Student: How can a nanobody grip a site that mixes greasy side chains with backbone groups needing hydrogen bonds? The target is a DUF35 domain-containing protein from Alphaproteobacteria.

Target: MKEQQSFAPEFEHFYDYARQGELRFPKCESCGRFHWYPMKRCPHCRSEKIGWGQVRRNGTLFSWTVVRHAFDPAFADRLPYMVGLVEFDDAPGVRFVTNLTGADAEAVHIGMELEPVFAASNDPHPLVTFRPARAVDRA

Starting nanobody: QVQLQESGGGLVQPGGSLRLSCAASGTDFGLPFMGWYRQAPGKERELVASIILQGLLRYAESVEGRFTISRDNVKNTLYLQMNSLKPEDTAMYYCRDELSGSWGQGTQVTVSS

Predicted structure:
């Protein structure tokens, strides 16, 4: 089996930052608003001047769902079991869609604090996933 | 409910190109798990290409280097650019939203030798 490029080209900067442990989202330099997914023009003002704003705080679960069936056998080992939309106070307007890990569906709730998990350097799947944030005084 | 509508199929000579489109509506998650499948007469439906989450791509070996999947998140549209078409690419092509499990109705691609 031969692998293609591991990600679509518009995600290049996203993954460059993710490899450094930095979560960044597209931010229009003209109107200052964030967006997701990466794209050539700002969806708010159409400017082509798109920067990358860093998120330094944990996210909040906005919505989630369970993938019921893996209809692609080649992706069955790679697909996330839970998918969530994650919001960020320091990147308003972003709804980041990703795999939720580290908890069963029954332990997940809307409003839950989530922390990013960055892929290891040797991981064939460079995804940024999210998991329940660790409590300061957890047992 | 997610609804998917394919277009862009047709009759083409070997070596030609086609671009398939899949217009989507009714999604809350912005098409995070999308794929193109095909089914030739007398054969089982097979995955051709997929794009998931933060742009992770996968292609069937038989189309690698010839087909390109892409996604326009403003238009909620999935594309399959098919170059260097061969008679064995003749099939009904379907897009799928893997998250909801919804299928489009399909678009016929015929590569006539």
């Amino acid at each position: 089996m031969k692998e293609q490029q591991s990600f679509a080209p518009e995600f290049e900067h996203f993954y460059d930052y993710a490899r450094q442990g930095e979560l960044r989202f597209p931010k229009c330099e003209s109107c200052g608003r964030f967006h997701w997914y990466p794209m050539k023009r700002c969806p708010h003002c159409r400017s082509e001047k798109i920067g990358w704003g860093q998120v330094r705080r944990n996210g909040t679960l906005f919505s989630w769902t369970v993938v019921r069936h893996a209809f692609d056998p080649a992706f069955a080992d790679r697909l996330p079991y839970m998918v969530g939309l994650v919001e960020f106070d320091d990147a308003p307007g972003v709804r980041f869609v990703t795999n939720l890990t580290g908890a069963d569906a029954e332990a997940v709730h809307i409003g839950m604090e989530l922390e990013p998990v960055f892929a290891a350097s040797n991981d064939p799947h460079p995804l940024v996933t999210f998991r329940p944030a660790r409590a300061v005084d957890r047992a | 409910q997610v609804q998917l509508q394919e277009s862009g199929g047709g009759l083409v000579q070997p070596g030609g190109s086609l671009r398939l489109s899949c217009a989507a509506s009714g999604t809350d998650f912005g098409l995070p798990f999308m794929g193109w499948y095909r089914q030739a007469p007398g054969k089982e439906r097979e995955l051709v290409a997929s794009i998931i989450l933060q742009g992770l791509l996968r292609y069937a070996e038989s189309v690698e280097g010839r087909f390109t999947i892409s996604r326009d998140n403003v238009k909620n549209t999935l594309y399959l650019q098919m170059n260097s078409l061969k008679p064995e690419d003749t099939a009904m092509y379907y897009c799928r939203d893997e998250l909801s499990g919804s299928w489009g109705q399909g678009t016929q691609v015929t590569v006539s030798s």

Tutor: It must bury nonpolar surface without stranding polar atoms. Every structure and outcome here is computed, with no measurements behind it. Numbering runs sequentially along each chain, without an antibody scheme.

Student: Is the Pro32→Ile + Gln54→Leu + Arg58→Gln mutant a weaker or stronger partner?

Tutor: Much weaker, by prediction, so the starting design remains the current lead. In CDR2, Gln54 hydrogen-bonds to target Thr98 and the backbone of Val97 and Val128, which leucine's side chain cannot do. Gln58 loses target Ala74, while Ile32 in CDR1 adds target Val83. The missing bonds plausibly matter, but no mutation is isolated.

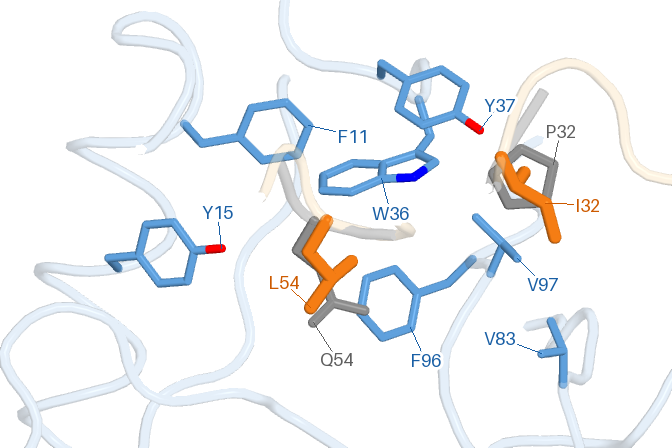
Gln54→Leu and Pro32→Ile, old side chains gray and new orange, with target residues including Tyr15, Phe96 and Val97 in blue. Throughout, dashed lines are the polar contacts of just the one model drawn; the description keeps to bonds found in a majority of the models.

Student: What does Pro32→Val + Arg96→Ile do to binding?

Tutor: It strengthens predicted binding, and both mutations carry forward. Val32 keeps proline's contact with target Val97. In CDR3, Ile96 rests against target Phe71, which arginine only grazes, and the binder's framework Tyr37 and Arg45 join it. Covering that ring may help, though either mutation could be responsible.

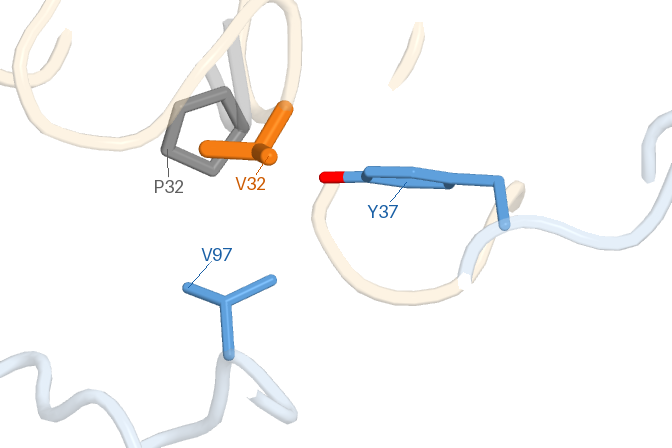
Pro32→Val beside target Tyr37 and Val97.

Student: Would Val32→Ile + Arg58→Tyr be preferred over the current lead?

Tutor: No, the lead is predicted to bind better. Ile32 adds target Tyr37, while Tyr58 trades a salt bridge with target Asp72 for contact with Pro73. Losing the charge pair may outweigh the added packing.

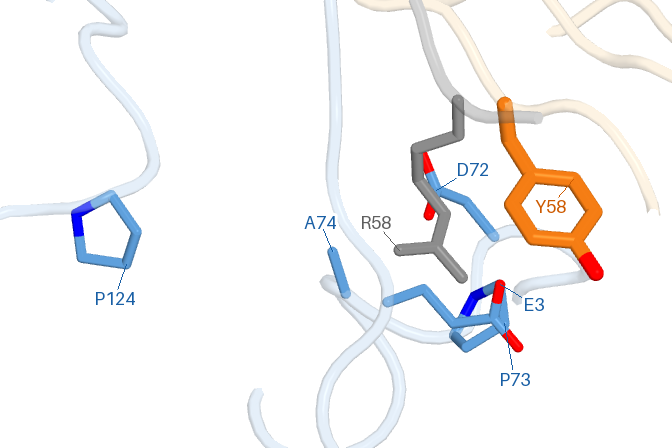
Arg58→Tyr near target Glu3, Asp72 and Pro73.

Student: Does Leu57→Ile make a weaker or stronger partner?

Tutor: Weaker, in the model. This CDR2 residue keeps its backbone hydrogen bond to target Ser6, but its packing shrinks from Ser6, Phe7 and Ala8 to Ala8 alone. Branching next to the backbone may fit poorly here.

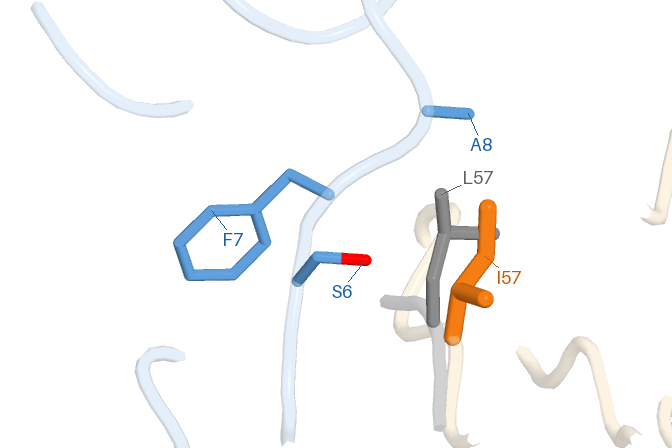
Leu57→Ile alongside target Ser6, Phe7 and Ala8.

Student: How does Leu56→Thr + Leu57→Thr affect binding?

Tutor: It weakens predicted binding. The threonines gain hydrogen bonds to target Tyr15 and Ser6, but give up packing against Phe7, Ala8 and His125. The new polar contacts apparently fail to compensate.

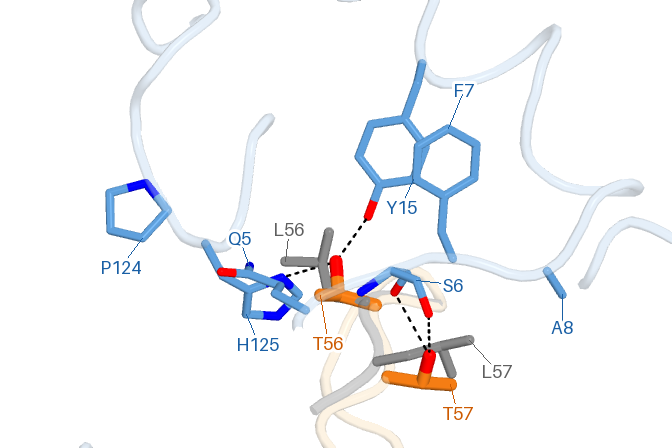
Leu56→Thr + Leu57→Thr with target Ser6, Phe7, Tyr15 and His125.

Student: Would Asp28→Gly + Phe29→Ser engage the target better than the current lead?

Tutor: No, the lead is expected to bind far better. In CDR1, Asp28 hardly reaches the target, but Phe29 lies across target Trp64, Thr65, Val83, Gly84 and Leu85. Ser29 leaves that patch, making only a backbone hydrogen bond to target Tyr37. Lost burial is the likely cost, although glycine may also loosen the loop.

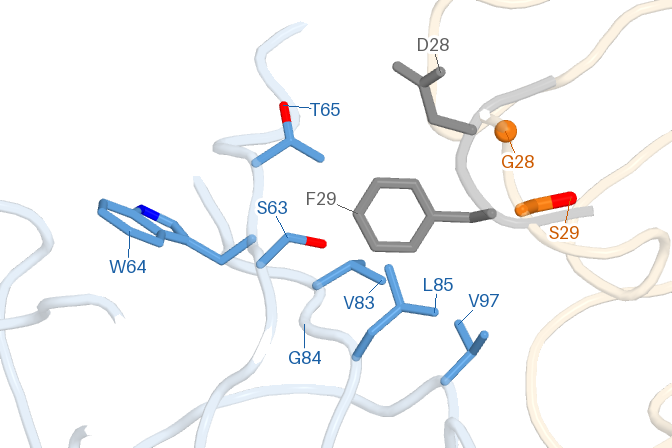
Asp28→Gly + Phe29→Ser near target Trp64, Val83 and Leu85.

Student: Is the Gly101→Phe mutant weaker or stronger?

Tutor: Neither, by prediction, so glycine stays. The new CDR3 ring touches target His69, Ala70 and Phe71, where glycine merely brushes Phe71. The contacts don't explain why this brings no gain.

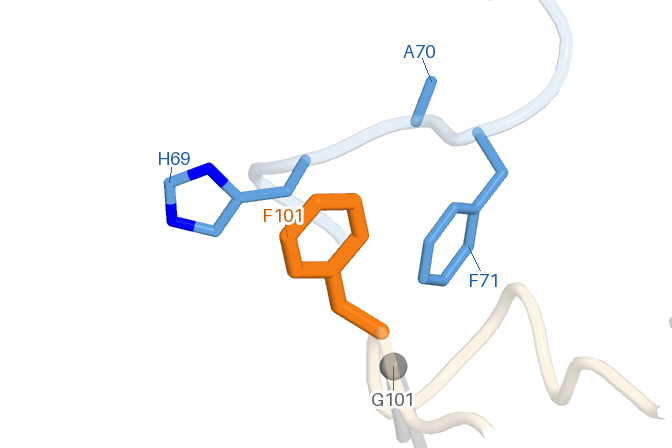
Gly101→Phe beside target His69, Ala70 and Phe71.

Student: What does Gly55→Trp do to binding?

Tutor: It weakens modelled binding. Trp55 keeps the backbone bond to target Ala8 and reaches Phe11, Phe14 and Phe96. However, the binder's Gln54 loses target Phe14 and its hydrogen bonds to Tyr15 and Thr98, suggesting that tryptophan crowds its neighbour.

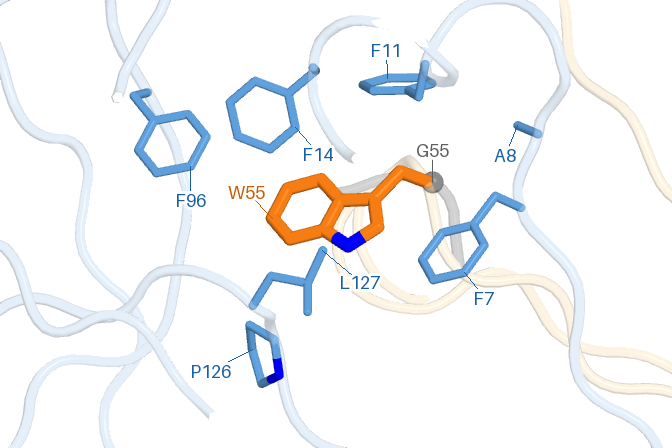
Gly55→Trp with target Ala8, Phe11, Phe14 and Phe96.

Student: Would Val32→Met be preferred over the current lead?

Tutor: No, predictions favor the lead by a wide margin. Met32 keeps target Val97 and adds Tyr37, while the binder's Phe33 shifts from target Phe75 to Val83. A long side chain may disturb CDR1, but these modest changes hardly explain such a drop.

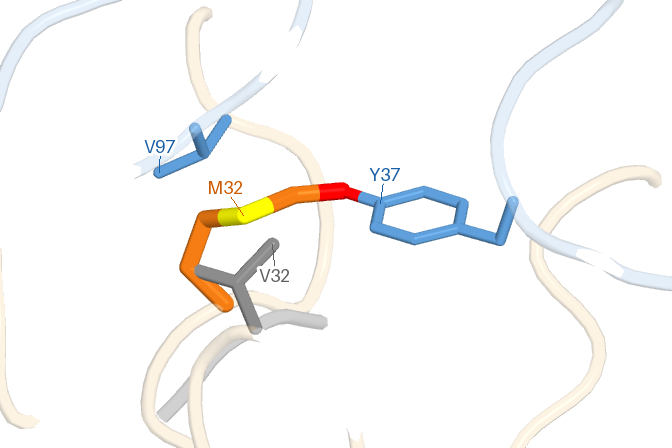
Val32→Met near target Tyr37 and Val97.

Student: Does Leu57→Ser make a weaker or stronger partner?

Tutor: Stronger, by prediction, and it joins the current lead. Serine sheds leucine's packing but keeps the backbone bond to target Ser6. Elsewhere, among other shifts, binder Phe33 gains target Val83. Since the isoleucine and threonine mutants fare worse, this position may favor a side chain unbranched at its first carbon, with little need for bulk.

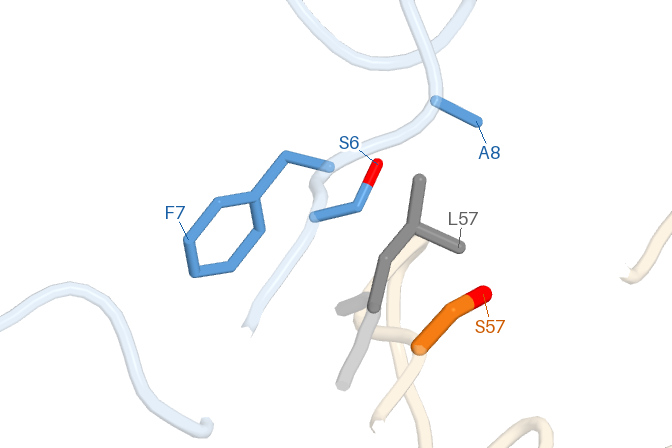
Leu57→Ser alongside target Ser6, Phe7 and Ala8.

Student: How does Phe29→Ile affect binding?

Tutor: It sharply weakens predicted binding. Phe29 covers the target's strands around Trp64 and Leu85, whereas Ile29 finds no lasting contact. Being hydrophobic seems insufficient without suitable reach or shape.

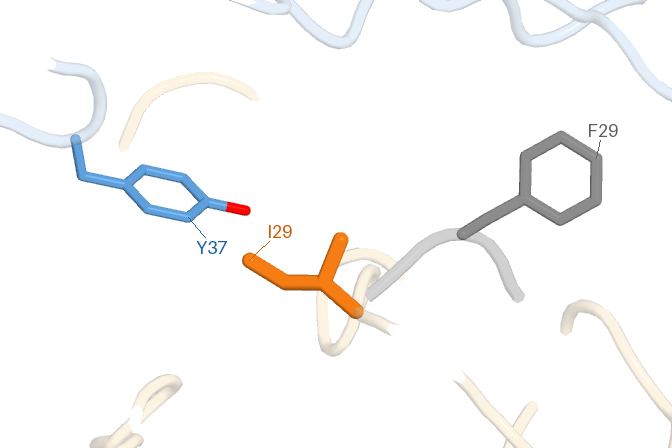
Phe29→Ile near target Tyr37, with the old binder overlaid on the new pose.

Student: Would Leu56→Val be preferred over the current lead?

Tutor: No, neither is predicted to bind better, and the lead stands. Valine loses target Gln5 but retains Phe7, which may be all the packing this CDR2 position needs.

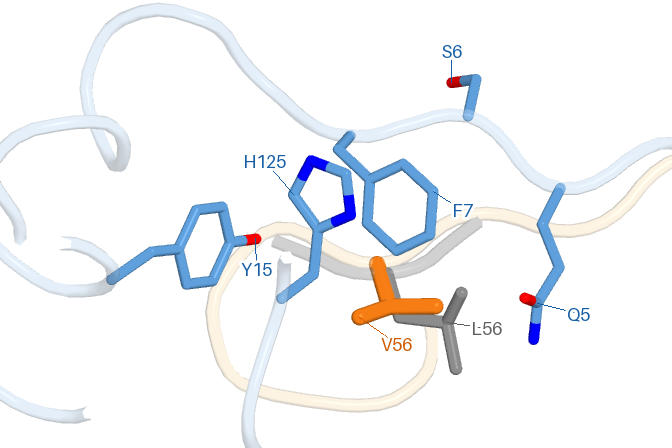
Leu56→Val beside target Gln5 and Phe7.

Student: Is the Phe29→Leu + Glu98→Val mutant weaker or stronger?

Tutor: Far weaker, in the model. Leu29 fails to settle on the target. In CDR3, Val98 still touches target Phe71 and gains a backbone bond to His69, but loses glutamate's hydrogen bonds to the backbone of target Phe71 and Asp72. Either mutation could be costly.

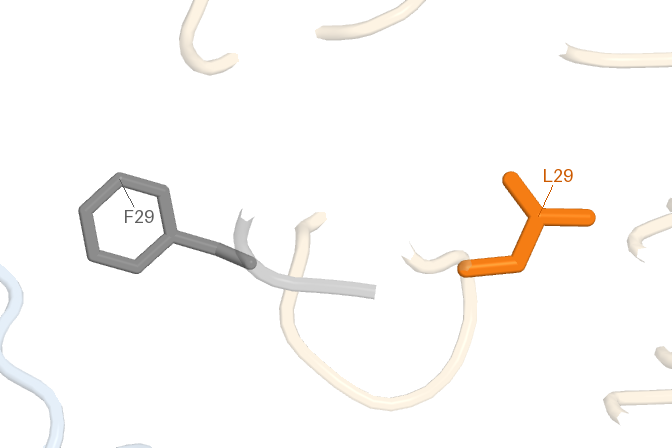
Phe29→Leu, with the old binder overlaid on the new pose.

Student: What does Gln54→Met do to binding?

Tutor: It weakens computed binding. Methionine packs more widely, adding target Tyr15, Pro126 and Val128, but forfeits hydrogen bonds to Thr98 and the Val128 backbone. This largely greasy pocket appears to reward an amide that satisfies its polar groups.

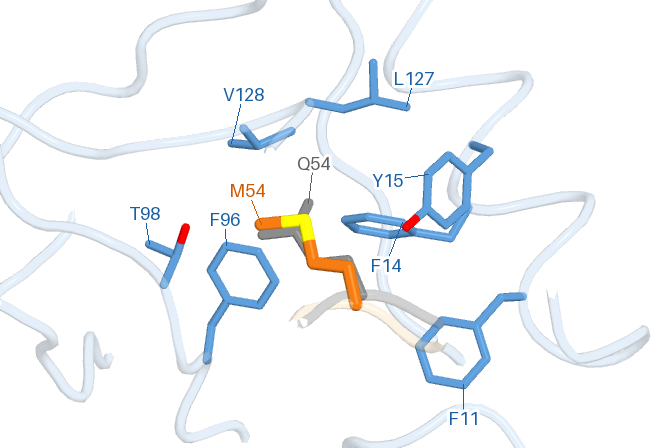
Gln54→Met among target Phe14, Phe96, Thr98 and Val128.

Student: Would Phe33→Trp + Leu56→Tyr + Glu98→Arg be preferred over the current lead?

Tutor: No, the lead's predicted binding is far stronger. Arg98 forms a salt bridge with target Asp72 but loses glutamate's bonds to that loop's backbone. Trp33 swaps target Val83 for Val67, Tyr56 loses target Phe7, and binder Gly55 loses its bond to target Ala8. The blame cannot be apportioned.

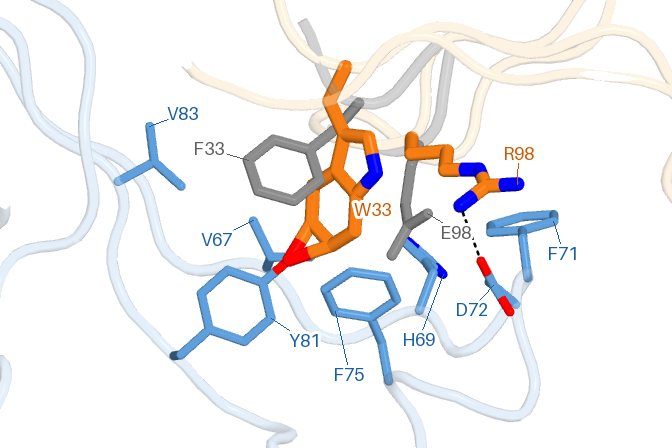
Glu98→Arg and Phe33→Trp with target Phe71, Asp72, Phe75 and Tyr81.

Student: Does Val32→Ala + Gly55→Ala make a weaker or stronger partner?

Tutor: Much weaker, by prediction. Ala32 still touches target Val97, and Ala55 meets target Phe7. However, CDR2's backbone bonds to target Ala8 and Ser6 give way to bonds with Gln4 and Lys2. The strand pairing seems to slip, perhaps because glycine permits a turn that alanine resists, though Ala32 may contribute.

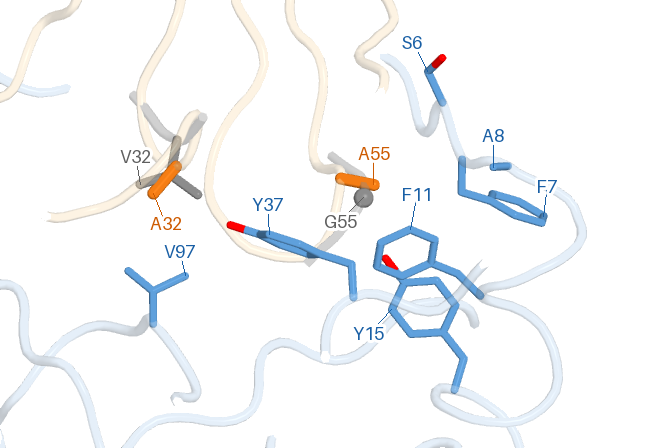
Val32→Ala + Gly55→Ala near target Phe7, Ala8 and Val97.

Student: What does Phe29→Met + Leu56→Val + Arg58→Lys do to binding?

Tutor: It strengthens predicted binding, and all three are kept. Met29 covers target Ser63, Trp64, Val83, Gly84 and Leu85, its flexible chain perhaps reaching where isoleucine and leucine cannot. Val56 holds target Phe7. Lys58 preserves salt bridges with target Glu3 and Asp72 and adds contact with Gln5. Valine alone changes little, but the gain cannot be assigned to one mutation.

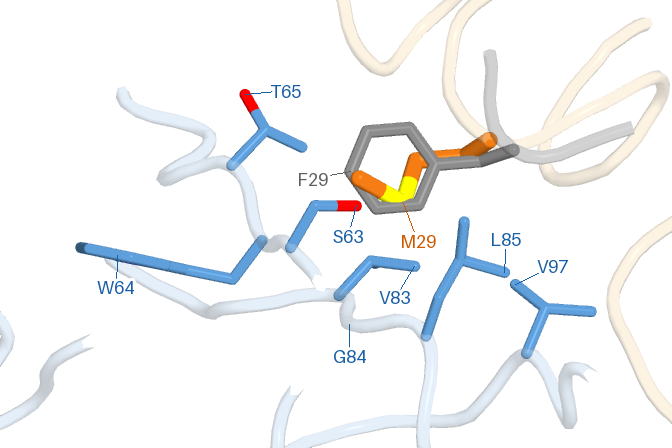
Phe29→Met against target Trp64, Val83 and Leu85.

Student: Which design is best overall?

Tutor: That one, predicted to bind far better than the start. It carries Phe29→Met + Pro32→Val + Leu56→Val + Leu57→Ser + Arg58→Lys + Arg96→Ile.

Final nanobody: QVQLQESGGGLVQPGGSLRLSCAASGTDMGLVFMGWYRQAPGKERELVASIILQGVSKYAESVEGRFTISRDNVKNTLYLQMNSLKPEDTAMYYCIDELSGSWGQGTQVTVSS

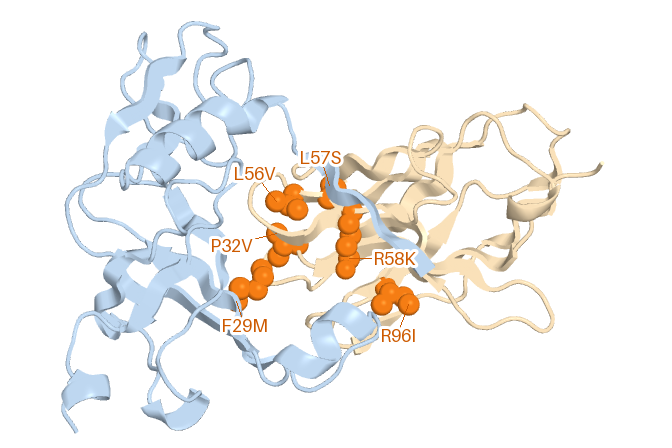
The final complex, target pale blue and binder pale orange, with side chains differing from the start as orange spheres.

Student: So what does this target want from a binder?

Tutor: In CDR1, the predictions favor methionine or phenylalanine at 29 over target Trp64 and Leu85, compact valine at 32 against target Val97, and Phe33 beside target Phe75.

In CDR2, they favor hydrogen-bonding glutamine at 54, glycine at 55, a modest aliphatic residue at 56, serine at 57 and a positive charge at 58, with the backbone paired along the target's N-terminal strand. In CDR3, the favored designs put hydrophobic Ile96 against target Phe71 and let Glu98 bond to that loop's backbone.

They disfavor branched or tiny residues at 29, purely nonpolar ones at 54, methionine at 32, bulk at 55 and branching beside the backbone at 57. Some of these preferences rest on combined mutations, but added contact repeatedly fails to improve predicted binding when it displaces key hydrogen bonds or salt bridges.